Researcher: How does a nanobody grip a surface where aromatic and aliphatic side chains lie among acidic ones, covering the oily groups without stranding the charges? That is the problem at this site on the Escherichia coli transcriptional regulator BolA.

The target sequence is: MMIRERIEEKLRAAFQPVFLEVVDESYRHNVPAGSESHFKVVLVSDRFTGERFLNRHRMIYSTLAEELSTTVHALALHTYTIKEWEGLQDTVFASPPCRGAGSIA

The starting nanobody is: EVQLLESGGGEVQPGGSLRLSCAASGFSFSYSIMSWYRQAPGKQREWVSTISSRGNTLYAESVKGRFTISRDNAKNTLYLQMSSLRAEDTAVYYCAKIDIYGPANSPANANYWGQGTLVTVKP

This is the structural model for those sequences.
């Protein structure tokens, strides 16, 4: 089983996210091909309601303790409640592009 | 894995209409921002329109009033209704999933898109 798939399974079970994206970004670092050591996680779940940013990350690190102790060196975490996720999208739509014409930067 | 498949392109006369579709799978479509981009021969790919997960829309100035983006979350499908087509609308049109990573320093990016569907507006 690939490490990415294991991470996905654990995060879905722990957080029941409405949106989850787990991306192996090891290629951006000086590591051997196939290392599966650096991951980006975007996780949208109302299990984060009332939780400060640092505690959300602690919850994820606890869930992935085994992977972090062996193969995974770094997680880039982007955590949201559903309301925060929708608000982030609204921010994109409130900021017209610097050079006009509705471009997204 | 993210898959995006565009369809509905074809040849049309100036002033005509087409509806493009994009079938999406492999991700949470209902909670994703989706966009259309296009690339005319010899030009850079340019942004056309974006729709939020809740249906808020934004358009490039060149297409406002002529194009309408929409989505059907039950069918995981993105649409672009194009009307009053002009020669300069001739391009390959791409459906794209927009990534928003972290707040401060990560602009929205079209990191996943399909193979495109060709729209040709006859001279």
């Amino acid at each position: 089983m690939m490490i990415r798939e294991r991470i996905e399974e654990k995060l879905r079970a722990a957080f029941q996210p409405v949106f989850l994206e787990v991306v192996d970004e090891s290629y951006r670092h000086n590591v051997p091909a196939g290392s599966e050591s650096h991951f980006k996680v975007v996780l949208v779940s109302d299990r984060f309601t009332g939780e400060r940013f640092l505690n959300r990350h602690r919850m994820i690190y606890s869930t992935l303790a085994e992977e972090l102790s062996t193969t995974v060196h770094a997680l880039a975490l982007h955590t949201y409640t559903i309301k925060e996720w929708e608000g982030l999208q609204d921010t994109v739509f409130a900021s017209p592009p610097c050079r006009g014409a509705g471009s997204i930067a | 894995e993210v898959q995006l498949l565009e369809s509905g392109g074809g040849e049309v006369q100036p002033g005509g209409s087409l509806r493009l579709s994009c079938a999406a799978s492999g991700f949470s479509f209902s909670y994703s921002i989706m966009s259309w981009y296009r690339q005319a021969p010899g030009k850079q790919r340019e942004w056309v329109s974006t729709i939020s997960s809740r249906g808020n829309t934004l358009y490039a100035e060149s297409v406002k009033g002529r194009f309408t983006i929409s989505r059907d979350n039950a069918k995981n499908t993105l649409y672009l209704q194009m009307s009053s087509l002009r020669a300069e609308d001739t391009a390959v049109y791409y459906c794209a999933k927009i990534d928003i990573y972290g707040p401060a320093n990560s602009p929205a990016n079209a990191n996943y898109w399909g193979q495109g569907t060709l729209v040709t507006v006859k001279p």

Modeller: Every structure and outcome here is computed, not measured at the bench. Numbering runs sequentially along each chain, with no antibody scheme. In the binder's CDR1, Ser28 and Tyr31 meet target Val18 and Phe19. CDR2 gathers around target Phe93, while CDR3 reaches target Val42, Leu88 and Val92. Binder Arg54 and Lys97 form salt bridges with target Glu86 and Glu21, respectively. Each mutant is compared with the parent sequence, the best binder design up to that point.

Researcher: What does lysine in place of Ala104, in CDR3, do?

Modeller: Predicted binding is about the same, so the parent stays. Alanine has no steady partner, whereas lysine reaches target Pro97. Meanwhile, binder Asn56 loses its hydrogen bond to target Asp90.

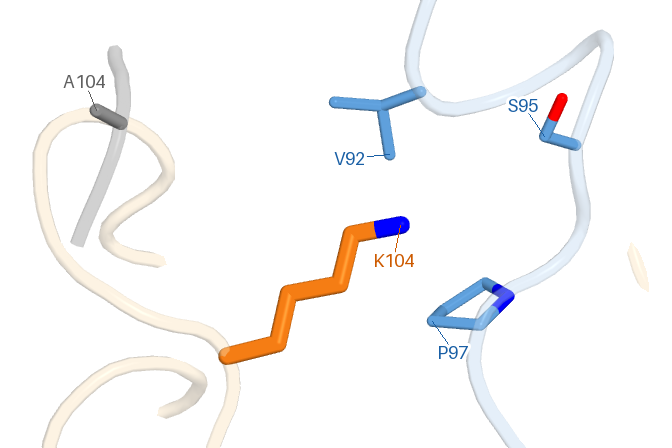
Lysine (orange) in place of Ala104 (gray), with target Val92, Ser95 and Pro97 (blue). These views use one predicted model apiece and draw its polar contacts as dashes; the description keeps to bonds found in a majority of the models.

Researcher: And that lysine together with arginine in place of Asn56 in CDR2 and phenylalanine in place of Tyr101 in CDR3?

Modeller: This mutant ranks better and becomes the parent sequence. In a shifted pose, Arg56 still lies against target Phe93 but hydrogen-bonds to the backbone of Asp90. Phe101 keeps target Val42 and His78 and adds Tyr80 and Leu88, while Lys104 only grazes the target. Shedding a hydroxyl may suit that largely nonpolar patch, but no mutation can take the credit alone.

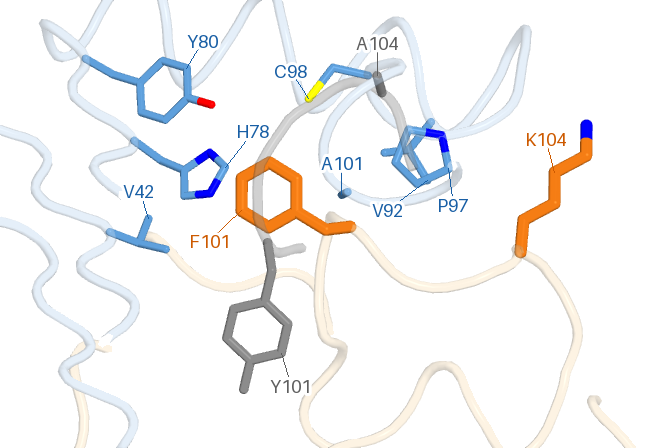
Phenylalanine in place of Tyr101 and lysine in place of Ala104, with target Val42, His78, Tyr80 and Val92.

Researcher: What about tyrosine in place of Ser32 in CDR1, with phenylalanine in place of Arg56?

Modeller: Predicted binding is far weaker, and both are dropped. The nanobody docks differently. Ser32 brushes target Phe19 and Gln89, but tyrosine hydrogen-bonds to target Arg28. Position 56 leaves target Asp90 and Phe93 for Arg12, Phe19 and Leu20. The new rings may not fit the parent's arrangement.

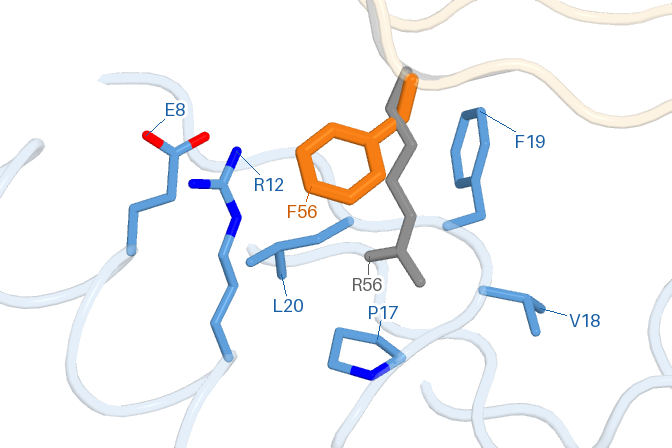
Phenylalanine in place of Arg56, with target Arg12, Phe19 and Leu20.

Researcher: Leucine in place of Ser52 in CDR2, and isoleucine in place of Lys104?

Modeller: That ranks worse, so neither is kept. Position 52 moves from target Phe93 to Gln89, and the isoleucine settles against target Val92 and Phe93. Binder Thr50 also loses Phe93, and binder Arg54 its salt bridge to target Glu86. Leucine may crowd CDR2, though the mutations' effects cannot be separated.

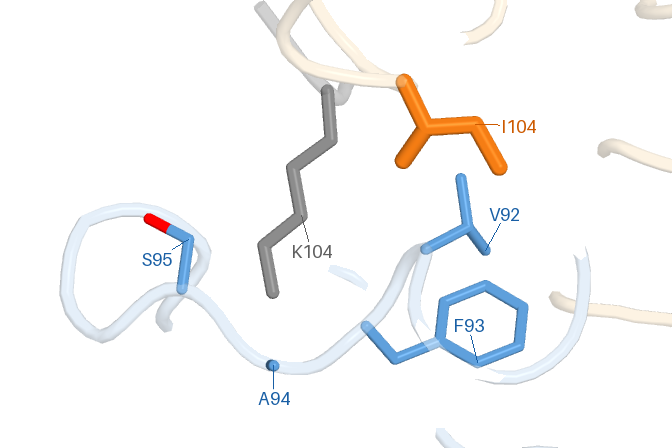
Isoleucine in place of Lys104, with target Val92 and Phe93.

Researcher: How does proline in place of Ile100, in CDR3, fare?

Modeller: It ranks level with the parent, which stays. Isoleucine touches target Trp85, Leu88, Gln89 and Val92; the compact proline keeps only Trp85 and Leu88. The pose shifts and binder Lys97 gains target Phe19, perhaps offsetting the loss.

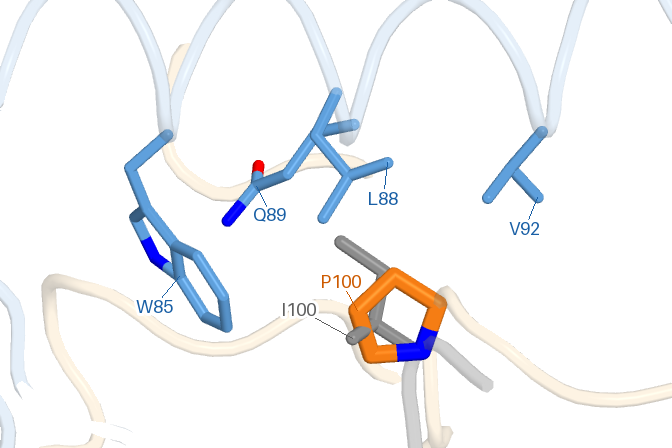
Proline in place of Ile100, with target Trp85, Leu88, Gln89 and Val92.

Researcher: And proline in place of both Ile100 and Lys104?

Modeller: The modelled interaction hardly changes, and the pair is set aside. Pro100 retains only target Trp85, while Pro104 rests on target Val92 and Phe93. As the pose shifts, binder Ser28 and Tyr31 come off target Phe19, so gains and losses may cancel.

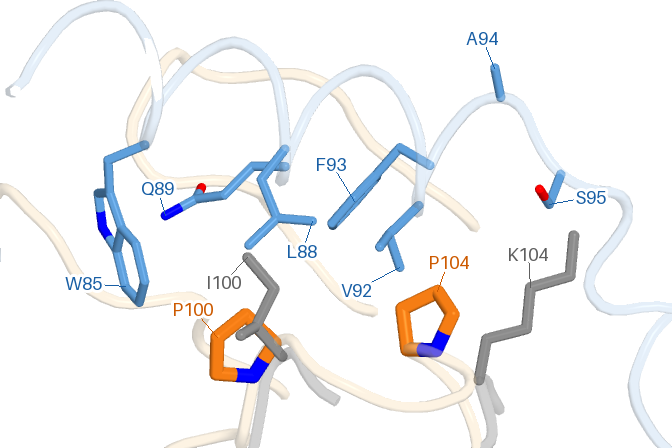
Prolines in place of Ile100 and Lys104, with target Trp85, Val92 and Phe93.

Researcher: What if proline in place of Ile100 comes with leucine in place of Ile33, in CDR1?

Modeller: Predicted binding is slightly stronger, and both enter the parent sequence. Leu33 keeps target Gln89 and Phe93 and adds Val92, which position 100 gives up along with Gln89. Since proline alone is neutral, leucine plausibly helps, perhaps by covering nonpolar surface that proline vacates.

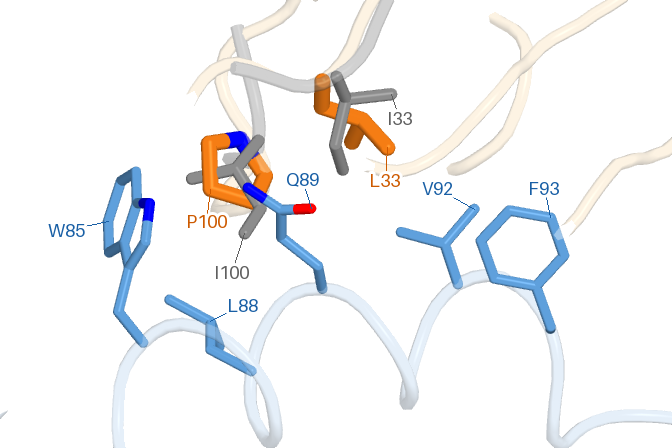
Leucine in place of Ile33 and proline in place of Ile100, with target Trp85, Leu88, Gln89, Val92 and Phe93.

Researcher: Take isoleucine in place of Ser28, phenylalanine in place of Leu58 and isoleucine in place of Asn105, one in each CDR.

Modeller: The mutant ranks far lower and is discarded. Ile28 touches target Val18 but, lacking a hydroxyl, loses serine's hydrogen bond to that backbone, and also leaves Phe19. Phe58 meets target Phe93 as leucine does, yet binder Ser52 and Arg56 lose that ring in the shifted pose. Position 105 has no steady contact either way. The missing bond and crowding in CDR2 are both possible causes.

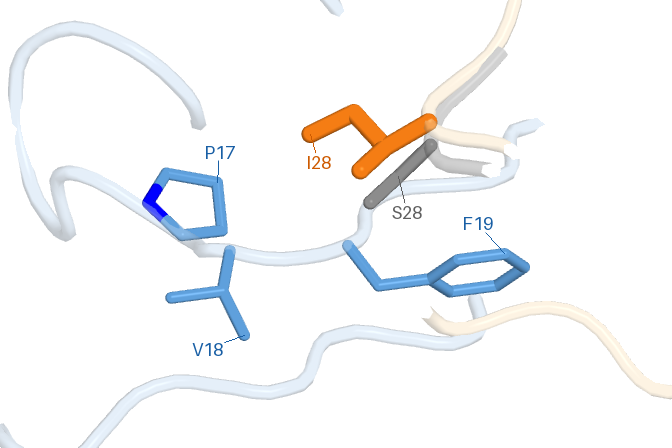
Isoleucine in place of Ser28, with target Pro17, Val18 and Phe19.

Researcher: Serine in place of Phe101?

Modeller: Predicted binding is much the same, and the parent stands. The ring's packing against target Val42, His78, Tyr80 and Leu88 dwindles to a light touch on the latter two. New contacts, such as binder Trp47 with target Pro97, may compensate.

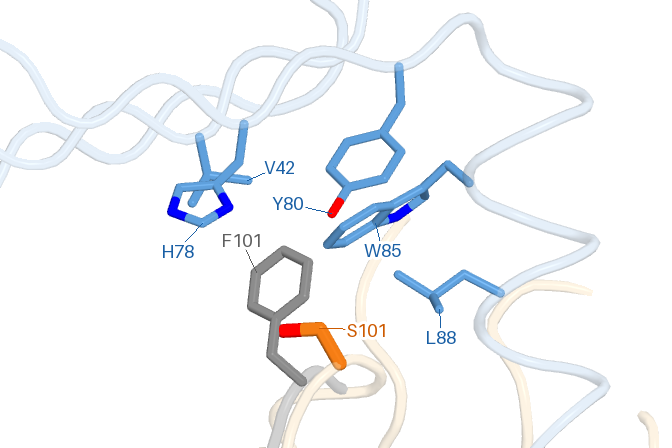
Serine in place of Phe101, with target Val42, His78, Tyr80 and Leu88.

Researcher: Isoleucine in place of Tyr31, in CDR1?

Modeller: It is a far poorer predicted binder, so tyrosine stays. Isoleucine keeps target Phe19 and the backbone hydrogen bonds to Trp85 and Gln89, but loses Val18. The pose shifts, and binder Ser28 loses its bond to Val18 too. The long, flat ring seems to seat CDR1 in a way that a branched chain cannot.

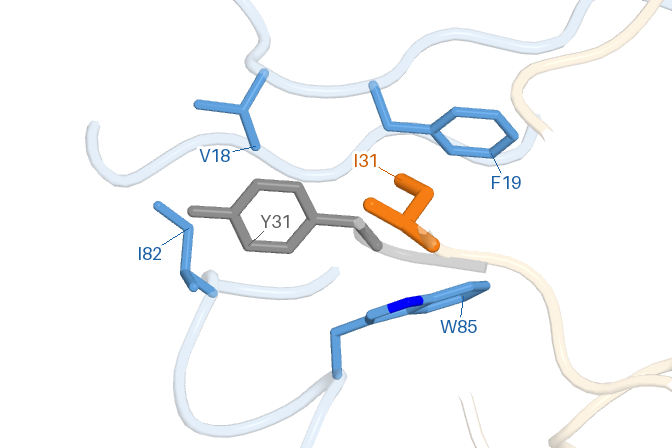
Isoleucine in place of Tyr31, with target Val18, Phe19, Ile82 and Trp85.

Researcher: What of glycine in place of Leu58 and, in CDR3, threonine in place of Ile98 and arginine in place of Lys104?

Modeller: The ranking is essentially unchanged, as is the parent. Glycine nearly lets go of target Phe93, and position 98 has no steady partner before or after. Arg104 keeps target Val92, adds Pro96 and hydrogen-bonds to the backbones of Thr91 and Ala94. Against that, binder Phe101 loses target Val42 and His78.

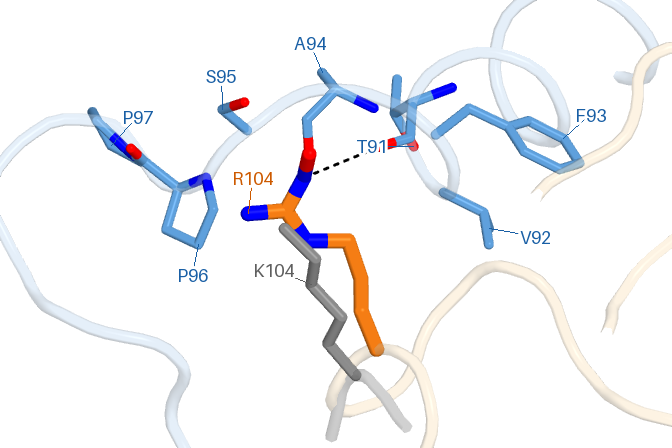
Arginine in place of Lys104, with target Thr91, Val92, Ala94 and Pro96.

Researcher: And glycine in place of Leu58 by itself?

Modeller: That ranks slightly higher and is carried forward. Position 58 gives up most of its contact with target Phe93, while binder Thr50 regains the ring. Removing bulk may help CDR2 settle, but the contacts do not fully explain the gain.

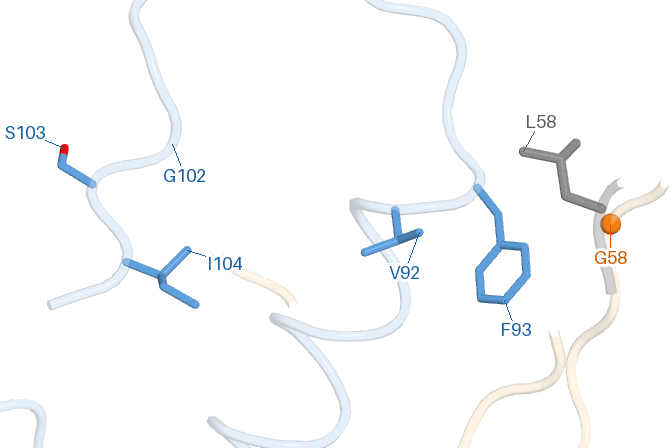
Glycine in place of Leu58, with target Val92 and Phe93.

Researcher: Consider methionine in place of Tyr31, asparagine in place of Arg54 and phenylalanine in place of Arg56.

Modeller: The modelled interaction gets far weaker, and none is retained. Met31 holds target Val18 and Phe19 but loses Ile82. Neutral Asn54 forfeits the salt bridges to target Glu86 and Asp90, while Phe56 keeps target Phe93 and lays its ring against Asp90. Leaving those acids without a positive partner probably costs something, although losing tyrosine could matter as much.

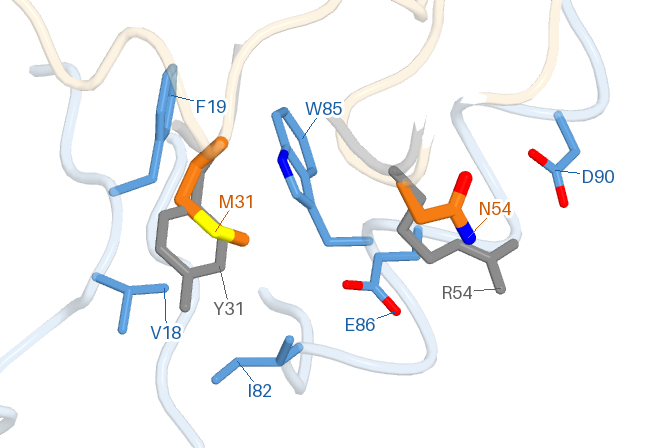
Methionine in place of Tyr31 and asparagine in place of Arg54, with target Val18, Phe19, Ile82, Glu86 and Asp90.

Researcher: Serine in place of Asp99 and aspartate in place of Ser106, both in CDR3?

Modeller: This is a comparable predicted binder, so the parent remains. Position 99 loses its salt bridge to target Lys40, and position 106, previously free, just skims target Ile104 and Ala105. Binder Arg54 and Lys97 lose their bridges to target Glu86 and Glu21, perhaps balanced in part by binder Arg56 bonding to the backbone of target Asp90.

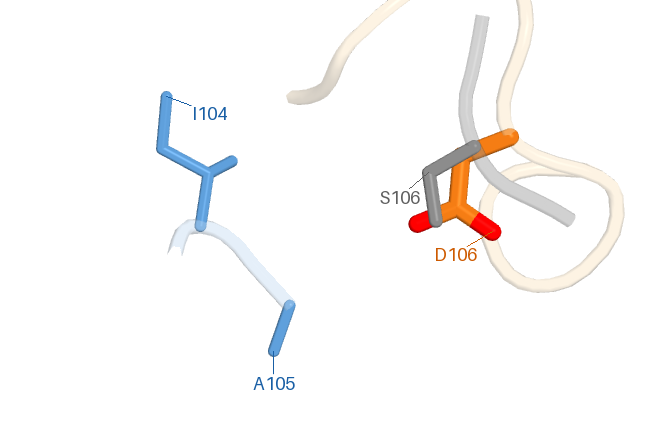
Aspartate in place of Ser106, with target Ile104 and Ala105.

Researcher: How about tyrosine in place of Thr57 in CDR2, with isoleucine in place of Pro100?

Modeller: Predicted binding holds steady, and neither is adopted. Either side chain at 57 only brushes target Phe93. Isoleucine recovers target Gln89 and Val92, but binder Leu33 loses Gln89, which suggests that packing is merely redistributed.

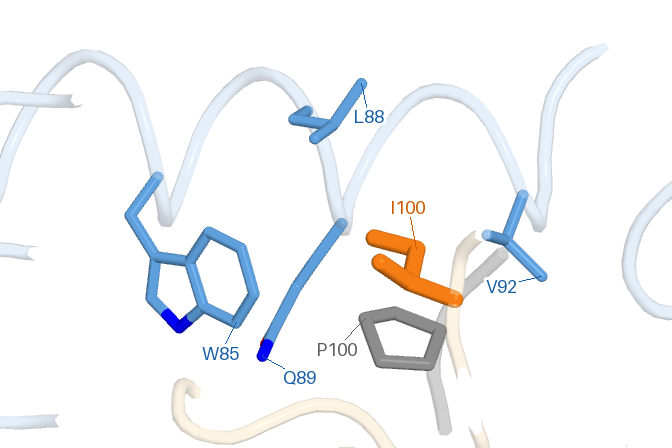
Isoleucine in place of Pro100, with target Trp85, Leu88, Gln89 and Val92.

Researcher: Methionine in place of Lys104?

Modeller: It ranks about equally, and lysine stays. In this parent, lysine touches target Val92 and hydrogen-bonds to the backbones of Thr91 and Ala94. Methionine keeps Val92 and exchanges those bonds for contact with target Phe93, apparently an even trade.

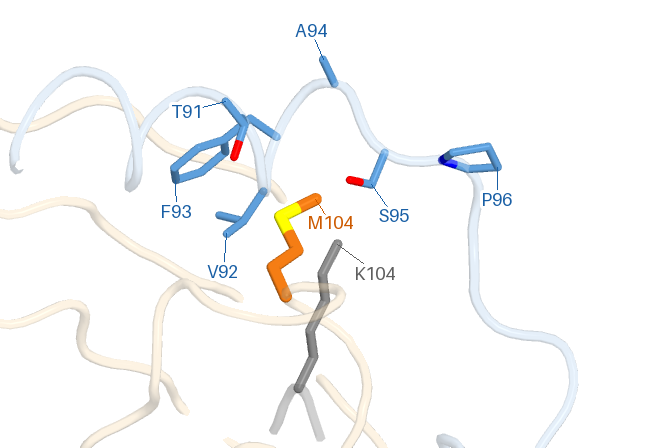
Methionine in place of Lys104, with target Thr91, Val92, Phe93 and Ala94.

Researcher: Tryptophan in place of Phe101?

Modeller: The modelled interaction is about as strong, so phenylalanine remains. The larger ring keeps target Val42 and Leu88 and swaps His78 and Tyr80 for Trp85. With serine also tolerated, this position seems undemanding about size.

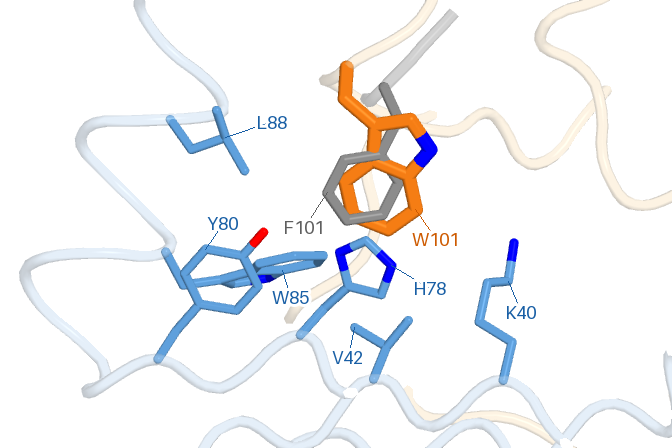
Tryptophan in place of Phe101, with target Val42, His78, Tyr80, Trp85 and Leu88.

Researcher: And serine in place of Asp99 on its own?

Modeller: It is a slightly better predicted binder, and the mutation is kept. The salt bridge to target Lys40 disappears, serine finds no steady partner, and binder Asn111 loses a hydrogen bond to target Glu21. These contacts do not account for the improvement.

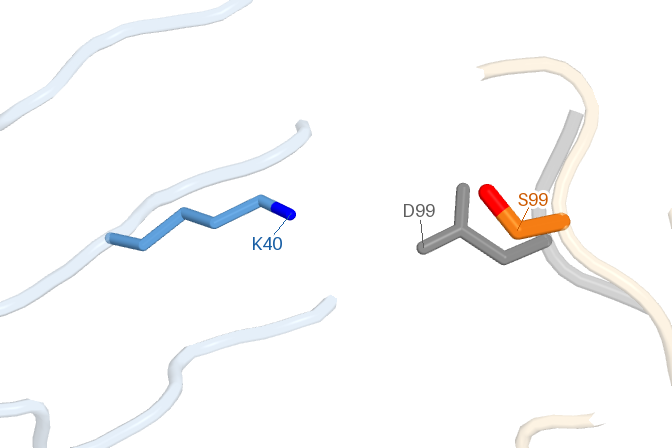
Serine in place of Asp99, with target Lys40.

Researcher: Which design is best overall?

Modeller: That mutant, which carries Leu33, Arg56, Gly58, Ser99, Pro100, Phe101 and Lys104. It ranks far better than the starting nanobody, with moderate confidence in its predicted interface.

Its sequence is: EVQLLESGGGEVQPGGSLRLSCAASGFSFSYSLMSWYRQAPGKQREWVSTISSRGRTGYAESVKGRFTISRDNAKNTLYLQMSSLRAEDTAVYYCAKISPFGPKNSPANANYWGQGTLVTVKP

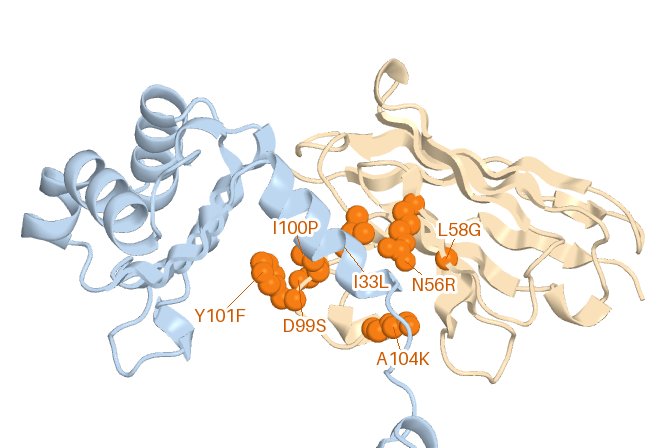
The final complex, with BolA pale blue, the nanobody pale orange and side chains that differ from the start as orange spheres.

Researcher: So what does this target want from a binder?

Modeller: In CDR1, the predictions favor tyrosine at 31 over target Val18 and Phe19, with a small hydrogen-bonding residue at 28. Target Gln89 takes aliphatic packing from binder Leu33 and hydrogen bonds from binder Ser53. Around target Phe93, they favor small residues at binder positions 50, 52 and 58, alongside Arg56. The target's acids are met by positive charges: binder Arg54 for Glu86 and Asp90, and binder Lys97 for Glu21.

CDR3 is more forgiving. Proline or isoleucine at 100 covers target Trp85 and Leu88, binder positions 101 and 104 accept varied side chains, and 99 needs no acid. The clearest thing to avoid is exchanging binder Tyr31 for an aliphatic residue. The predictions also disfavor bulkier nonpolar residues at 28, 52 and 58 and loss of the CDR2 arginines, though those warnings rest on combined mutations.